The target is the DUF4258 domain-containing protein from Lichenibacterium minor, and the binder is a nanobody.

Target sequence: MKERLRMAQANYKTETGVVRSVAANPSCHWIWTRHAREEMRNDQRVIADIQHALTNGHVDLIERKQDDVWRVLGRDLDGKPCGVACAVDEDIPSIKVITTF

Starting nanobody, the first reference: QVQLVESGGGLVQAGGSLRLSCAASGFTGDIINMAWYRQAPGKEREWVAAIFVETDAIKYADSVKGRFTISRDNAKNTVYLQMNSLKPEDTAVYYCYVFSNKEYWGQGTQVTVSA

Backbone model:
């Protein structure tokens, strides 16, 4: 139990810092996929809910495909658990929100 | 061509009221929500209120609950923000926002609340 929690936290500390910084950057370009928009409609989440979750959450999983997909676990503005699967580009800067849950 | 036209901003004394309007036109896709955001000088843009078009569900930021009311005209894509009991900290540029196939932002209208 403790060892898994320690390893998960240590594995993505750098990426957690990156997504928080990019999401908080006023110049960040946001891309919302159709699937993300559908999930946000279903959950009655505004973009500010997702941006809050990314700015204050942590990365717990990265899927390494053609593009890396980061899963960020945070909370929305109502304090409810909010997961975000996204692709982050530090250089543009940009965040593509692939889905929310 | 998508257009968002805001009106109703101005200067008001603390404790006063203003009503903002935003006429939205030119959308070809479904609108998910209509909302108001605001940006005070030197601060990040923040969400104020939203209405979800399909369900008419309404949400407010904690800082405006009980003072602000969002509504829309069912016959038009027009969203309103009734702002009561205004405080100096409500001073900001208020942006109309529509979430559809992407984010659409209005040009903003200045609201100034003097002490």
């Amino acid at each position: 139990m403790k060892e898994r929690l320690r390893m998960a936290q240590a594995n993505y500390k750098t990426e957690t810092g990156v997504v928080r910084s990019v999401a908080a950057n006023p110049s960040c370009h946001w891309i919302w996929t159709r699937h993300a928009r559908e999930e946000m409609r279903n959950d009655q989440r505004v973009i500010a809910d997702i941006q809050h979750a990314l700015t204050n959450g942590h990365v717990d999983l990265i899927e390494r495909k053609q593009d890396d997909v980061w899963r960020v676990l945070g909370r929305d503005l109502d304090g409810k658990p909010c997961g975000v699967a996204c692709a982050v580009d530090e250089d543009i800067p940009s965040i593509k929100v692939i889905t929310t849950f | 061509q998508v257009q968002l036209v805001e009106s109703g901003g101005g200067l008001v004394q603390a404790g006063g009221s203003l009503r903002l309007s935003c006429a939205a036109s030119g959308f070809t896709g479904d609108i998910i929500n209509m909302a108001w955001y605001r940006q005070a000088p030197g601060k990040e843009r923040e969400w104020v209120a939203a209405i979800f078009v399909e369900t008419d569900a309404i949400k407010y930021a904690d800082s405006v609950k009980g003072r602000f009311t969002i509504s829309r005209d069912n016959a038009k894509n027009t969203v309103y923000l009734q702002m009561n009991s205004l405080k100096p900290e409500d001073t900001a540029v208020y942006y109309c926002y529509v979430f559809s196939n992407k984010e659409y932002w209005g040009q903003g209208t200045q609201v100034t609340v003097s002490a």

Nobody has measured binding here: the structures and the effects of mutations alike are computed by a structure prediction model. Residues are numbered sequentially along each chain, not by an antibody scheme.

## Mutant 1: F99→V

F99 sits in CDR3 of the binder, where its aromatic ring packs against the target's W32, R37, M40 and I47. The mutation keeps a nonpolar side chain but makes it much smaller. It is predicted to be very harmful, so the starting design remains the reference. The model does not settle on a placement for this mutant, so its new contacts cannot be read. A likely reason is that valine is too small to cover the surface that the ring covers.

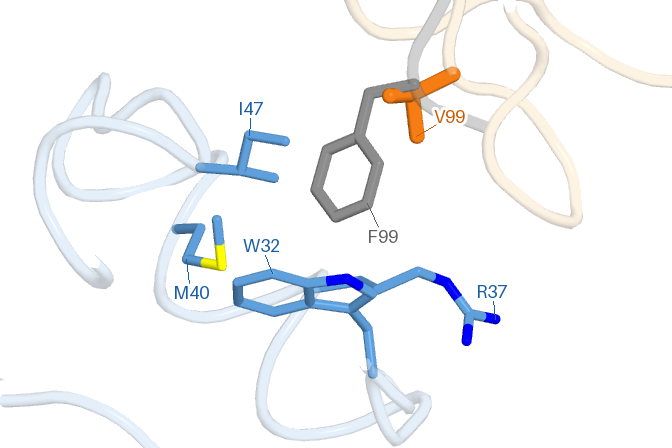
Binder F99→V laid onto the reference pose, with the old side chain in gray, the new one in orange and the target's W32, R37, M40 and I47 in blue. The close-ups each come from a single predicted structure, whose polar contacts are dashed; the discussion ignores those that don't recur across predictions.

## Mutant 2: I32→D + F52→D

Two nonpolar residues become acidic. In CDR1, I32 packs on the target's R37 and R41; in CDR2, F52 packs on the target's Q44, R45 and V46. The pair is expected to reduce affinity greatly, and the reference stands. No reliable placement emerges, and the two effects cannot be separated. One plausible cost is at position 52, where a charged group replaces a ring that rests partly on nonpolar V46.

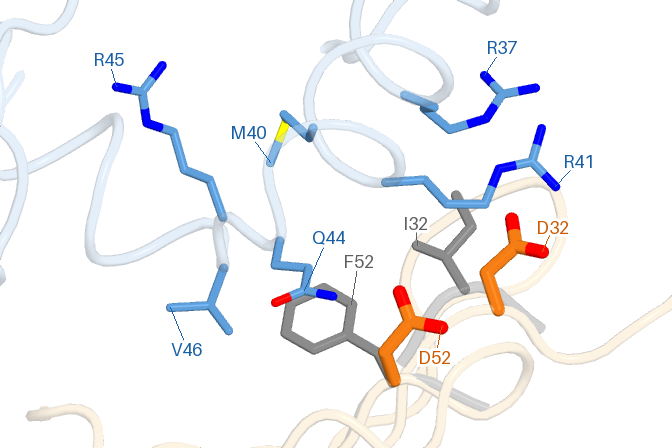
Binder I32→D and F52→D laid onto the reference pose, near the target's R37, M40, R41, Q44, R45 and V46.

## Mutant 3: F52→Y + Y97→F

These mutations trade a hydroxyl group: F52 gains one, while Y97 in CDR3 loses one. In the reference, F52 packs on the target's Q44, R45 and V46, and Y97 packs on its I47. Together they are predicted to bind much more weakly, and the reference is kept. Both changes are small, yet the model loses confidence in the pose. With no contacts to compare, neither mutation can be singled out.

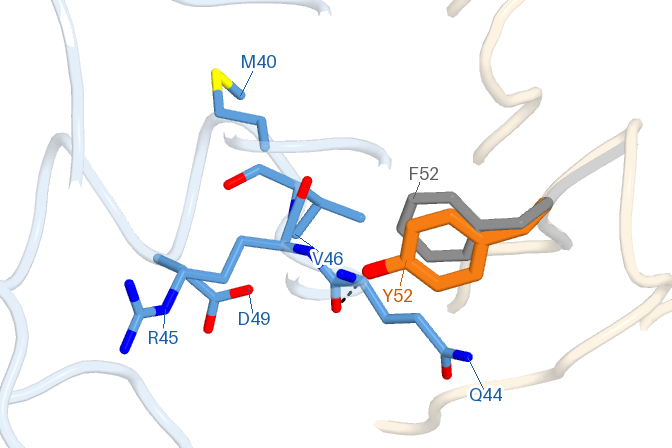
Binder F52→Y, with the target's M40, Q44, R45, V46 and D49.

## Mutant 4: Y97→A

Here Y97 loses its whole aromatic side chain, and with it the packing on the target's I47. The mutation is predicted to be helpful, and Y97→A becomes part of the new reference. A97 makes no steady contact with the target. Elsewhere, the side chain of the binder's Y37 gains an H-bond to the backbone of the target's A48, while N101 loses its backbone H-bond to R37. Perhaps the smaller residue relieves crowding and lets neighbors settle better, but the contacts alone do not prove it.

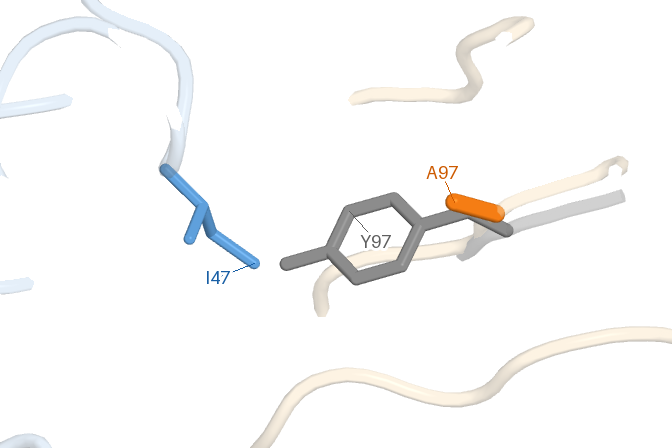
Binder Y97→A beside the target's I47.

## Mutant 5: I32→L + E103→D

I32 packs on the target's R37 and R41, and leucine is a nonpolar residue of the same size. E103, in CDR3, makes an H-bond to the target's W32 and packs on I47; aspartate keeps its charge on a shorter side chain. This mutant is expected to hurt badly, so the reference does not change. The predicted pose is not trustworthy enough to show what is lost. The shorter acid may no longer reach W32, but the pairing leaves that untested.

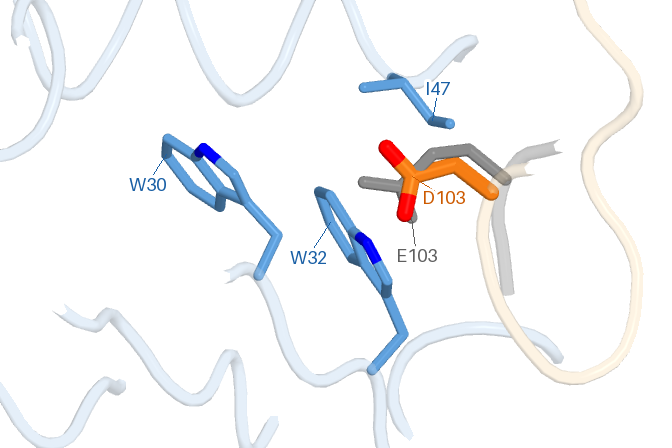
Binder E103→D, with the target's W30, W32 and I47.

## Mutant 6: I32→D + N101→D

Both positions receive an acid. I32 packs its nonpolar side chain on two basic target residues, R37 and R41, while N101 in CDR3 makes only marginal contact with W32 and R37. The mutant is predicted to bind more tightly, and both mutations enter the reference. D32 now forms salt bridges with R37 and R41 and still packs on R41. D101 remains marginal. D30 gains a backbone H-bond to R37, and E54 gives up its salt bridge with R41. Negative charge facing two arginines is a natural explanation, though the separate shares of the two mutations are unknown.

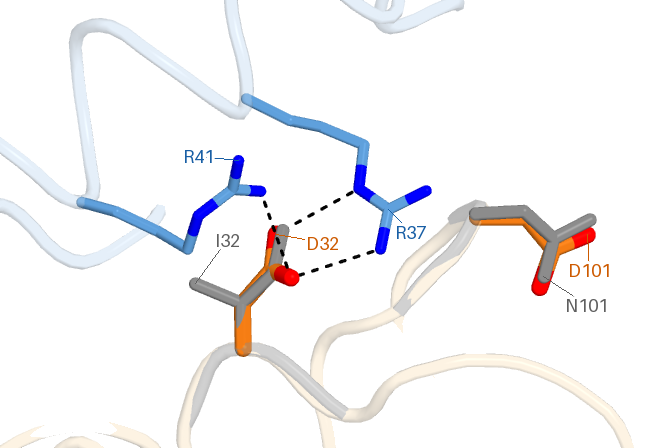
Binder I32→D and N101→D, with the target's R37 and R41.

## Mutant 7: D32→T + N33→I

D32 holds the salt bridges to the target's R37 and R41. Its CDR1 neighbor N33 has only slight contact with R45 and V46. The first mutation removes a charge, and the second replaces a polar side chain with a nonpolar one. Together they are predicted to be very harmful, and the reference is retained. The model offers no dependable pose. Loss of the charge pairing could contribute, as could the change at N33; this mutant cannot tell them apart.

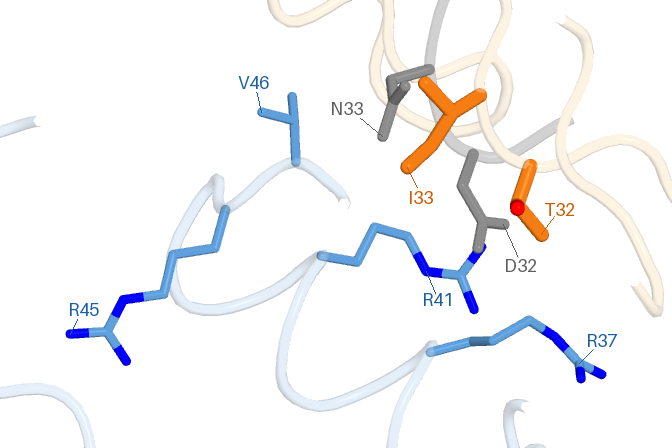
Binder D32→T and N33→I, with the target's R37, R41, R45 and V46.

## Mutant 8: F52→I

This mutation tests F52 by itself, replacing the ring that packs on the target's Q44, R45 and V46 with a branched nonpolar side chain. It is expected to reduce affinity sharply, leaving the reference as it is. I52 still packs on Q44 and V46 but loses R45. N33 and A50 now pack on V46, and E54 regains a salt bridge with R41, yet Y37 loses both its H-bond to the backbone of A48 and its packing there. The smaller, nonaromatic side chain probably fills this site less well.

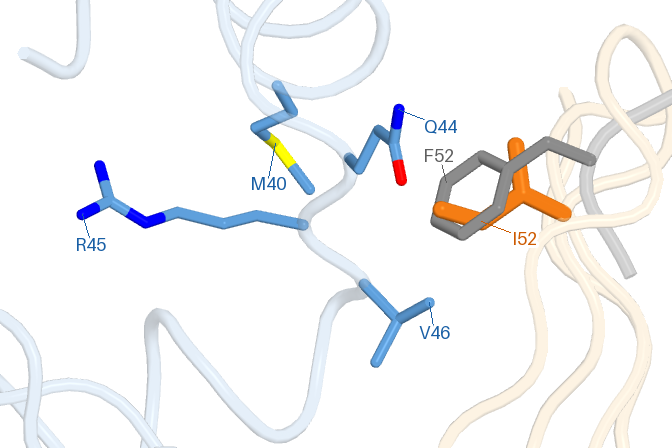
Binder F52→I, with the target's M40, Q44, R45 and V46.

## Mutant 9: F52→Y

Now F52 keeps its ring and gains a hydroxyl, again with no other mutation. The old side chain packs on the target's Q44, R45 and V46. The mutant is predicted to bind far more weakly, and the reference holds. Y52 looks well connected: it packs on R41, Q44 and V46, and its side chain forms H-bonds to the backbone of R45 and V46. However, Y37 loses its H-bond to the backbone of A48, and E103 loses the one to W32. The added polar group may favor a local arrangement that costs contacts elsewhere.

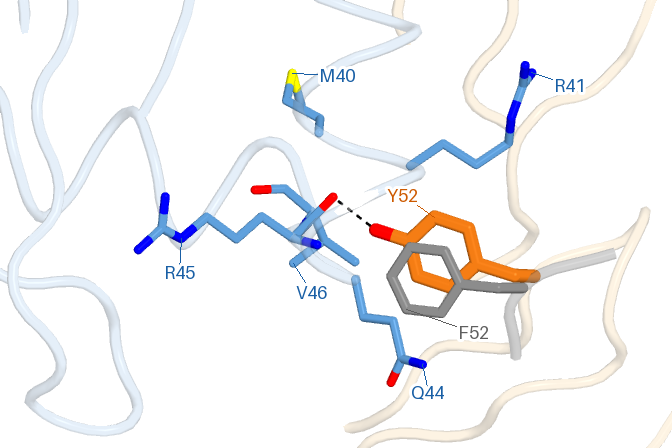
Binder F52→Y, with the target's M40, R41, Q44, R45 and V46.

## Mutant 10: D30→E + F52→L

D30, in CDR1, makes a backbone H-bond to the target's R37, and F52 packs on Q44, R45 and V46. Glutamate lengthens the acid, while leucine replaces the ring. The pair is predicted to be very harmful, and the reference is unchanged. E30 keeps the backbone H-bond. L52 packs on Q44 and V46 but not R45, Y37 loses its contacts with A48, and W47 no longer packs on V46. Loss of the aromatic ring is the likelier cause, though D30→E is not tested separately.

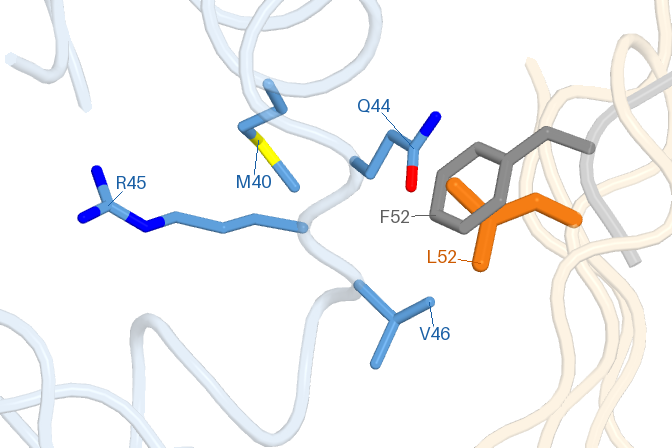
Binder F52→L, with the target's M40, Q44, R45 and V46.

## Mutant 11: F52→P + F99→Y

Both aromatic anchors change. F52, which packs on the target's Q44, R45 and V46, becomes a small, rigid proline; F99, which packs on W32, R37, M40 and I47, gains a hydroxyl. The result is expected to hurt severely, so the reference stays in place. The model finds no convincing pose. Proline removes the ring at 52, and tyrosine brings a polar group into a largely nonpolar contact, but their effects remain entangled.

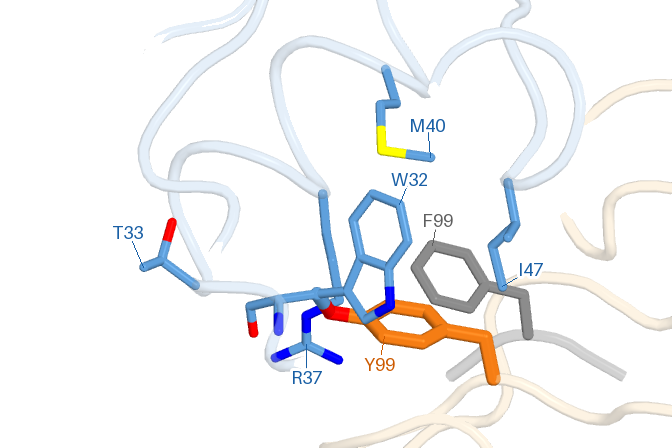
Binder F99→Y, with the target's W32, T33, R37, M40 and I47.

## Mutant 12: F99→L + S100→D

F99 packs on the target's W32, R37, M40 and I47, and its neighbor S100 makes a backbone H-bond to R37. Leucine stays nonpolar without the ring; aspartate adds a charge. Together they are predicted to bind much more weakly, and the reference persists. L99 touches the same four residues, and D100 keeps its backbone H-bond. The losses lie elsewhere: D30's backbone H-bond to R37, K59's packing on Q44 and W105's packing on I47. Leucine may pack less fully than the ring, but a contribution from D100 cannot be excluded.

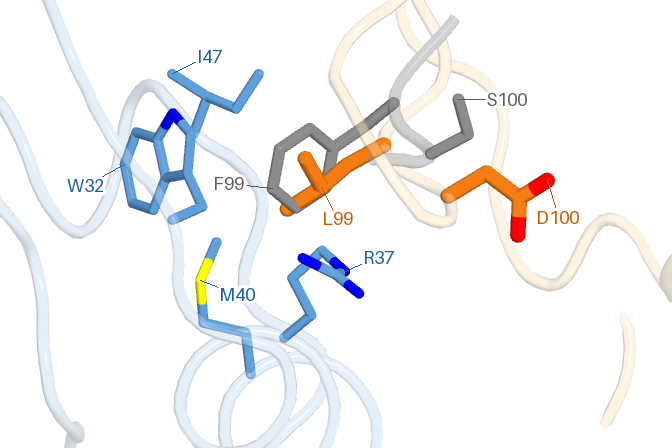
Binder F99→L and S100→D, with the target's W32, R37, M40 and I47.

## Mutant 13: S100→F

S100 meets the target's R37 through its backbone, and the mutation swaps its small polar side chain for a large aromatic one. It is predicted to be very harmful, and the reference carries on. F100 retains the backbone H-bond, and E54 gains a salt bridge with R41, but D30 loses its backbone H-bond to R37. The bulk of phenylalanine may disturb the surrounding fit.

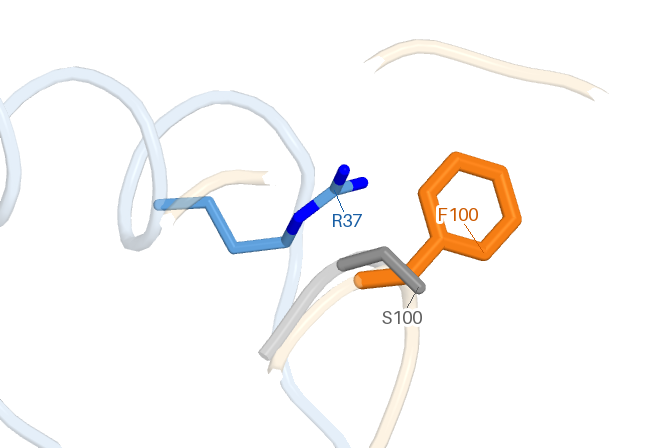
Binder S100→F beside the target's R37.

## Mutant 14: F99→I

This single mutation replaces F99, which packs on the target's W32, R37, M40 and I47, with a smaller nonpolar residue. It is expected to reduce affinity greatly, and the reference remains. I99 reaches only R37 and I47. The backbone H-bond from D30 to R37 disappears, as does packing by K59 on Q44 and by W105 on I47. The lost reach to W32 and M40 fits a need for a larger, aromatic side chain.

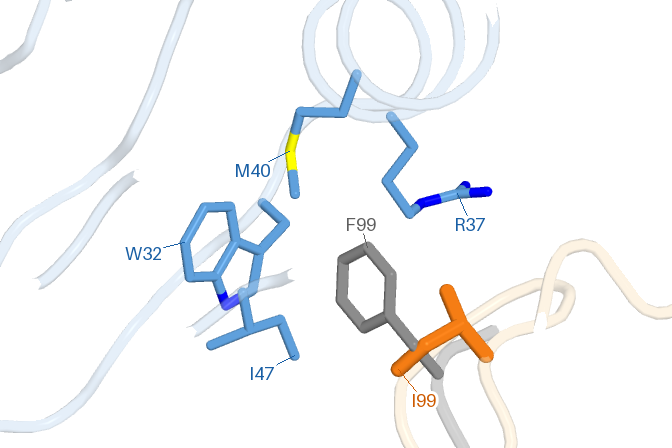
Binder F99→I, with the target's W32, R37, M40 and I47.

## Mutant 15: D32→Q

D32 forms salt bridges with the target's R37 and R41; glutamine is polar but uncharged. The mutation is predicted to be roughly neutral and is not carried forward. Q32 makes a side-chain H-bond to the backbone of R37 and packs on R37 and R41. Three other H-bonds vanish, from D30, Y37 and E103. Polar contact and packing seem to make up for much of the lost charge.

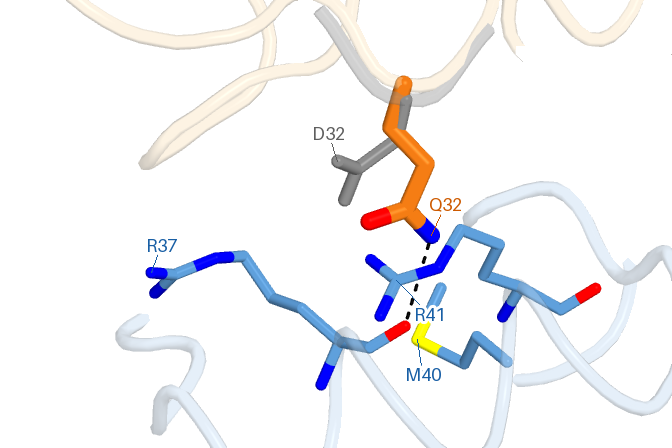
Binder D32→Q, with the target's R37, M40 and R41.

## Mutant 16: F52→Y + D101→V

F52 packs on the target's Q44, R45 and V46, while D101 has marginal contact with W32 and R37. Tyrosine adds a hydroxyl, and valine removes a charge. The mutant is predicted to be very harmful, and the reference is kept. Y52 packs on the same three residues and adds side-chain H-bonds to their backbone, while V101 stays marginal. D30 and Y37 lose their H-bonds to R37 and A48. As F52→Y is harmful alone, it may explain much of the result; the effect of D101→V stays open.

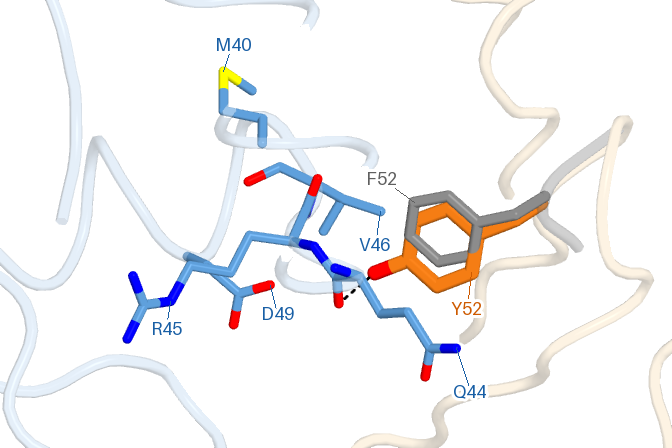
Binder F52→Y, with the target's M40, Q44, R45, V46 and D49.

## Mutant 17: N33→I

N33 only grazes the target's R45 and V46, and the mutation makes it nonpolar. It is expected to hurt substantially, so the reference does not move. I33 gains packing on V46, and E54 gains a salt bridge with R41. In exchange, D32 loses its salt bridge and packing with R41, and Y37 its H-bond to the backbone of A48. The nonpolar contact appears not to repay the disturbed polar ones.

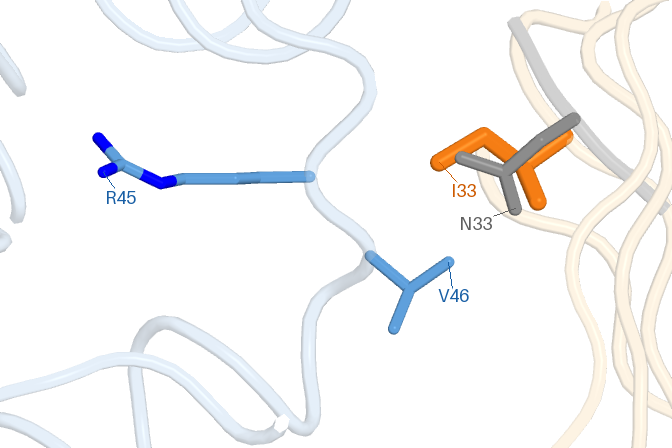
Binder N33→I, with the target's R45 and V46.

## The best design

The best design is the reference carrying Y97→A, I32→D and N101→D. It is predicted to bind far more tightly than the starting nanobody.

Final nanobody: QVQLVESGGGLVQAGGSLRLSCAASGFTGDIDNMAWYRQAPGKEREWVAAIFVETDAIKYADSVKGRFTISRDNAKNTVYLQMNSLKPEDTAVYYCAVFSDKEYWGQGTQVTVSA

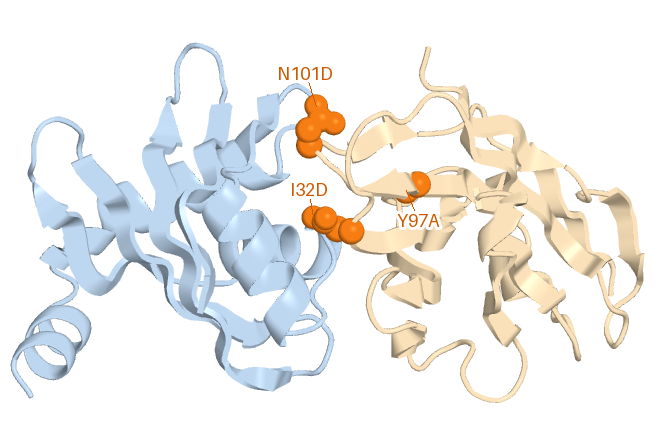
The whole final complex, with the target in pale blue, the binder in pale orange and the side chains that differ from the start as orange spheres.

## What this target wants from a binder

The predictions favor two phenylalanines as anchors. F99 covers the target's W32, R37, M40 and I47; valine and isoleucine are each harmful alone, and leucine and tyrosine fail in combinations. F52 covers Q44, R45 and V46; isoleucine and tyrosine are each harmful alone, and aspartate, leucine and proline appear only in harmful pairs. Both sites call for a large aromatic side chain without a hydroxyl, even when tyrosine offers extra H-bonds.

Facing R37 and R41, position 32 favors a polar side chain. Aspartate arrives in a helpful pair, and glutamine does about as well, so charge is useful but perhaps not essential. Next to it, N33 is best left polar. S100 should stay small, since phenylalanine is harmful there even with the backbone H-bond to R37 intact. At position 97, alanine is preferred to tyrosine.

Other positions carry contacts worth preserving, though their roles are less tested. K59 pairs its positive charge with D49 and D78, W47 packs on V46, A48 and L77, and Y37 reaches A48. E103 bonds to W32; its shorter relative, aspartate, is tried only in a harmful pair. The main things to avoid are shrinking or adding polarity to the two anchors, and judging a mutation by its own new contacts while its neighbors lose theirs.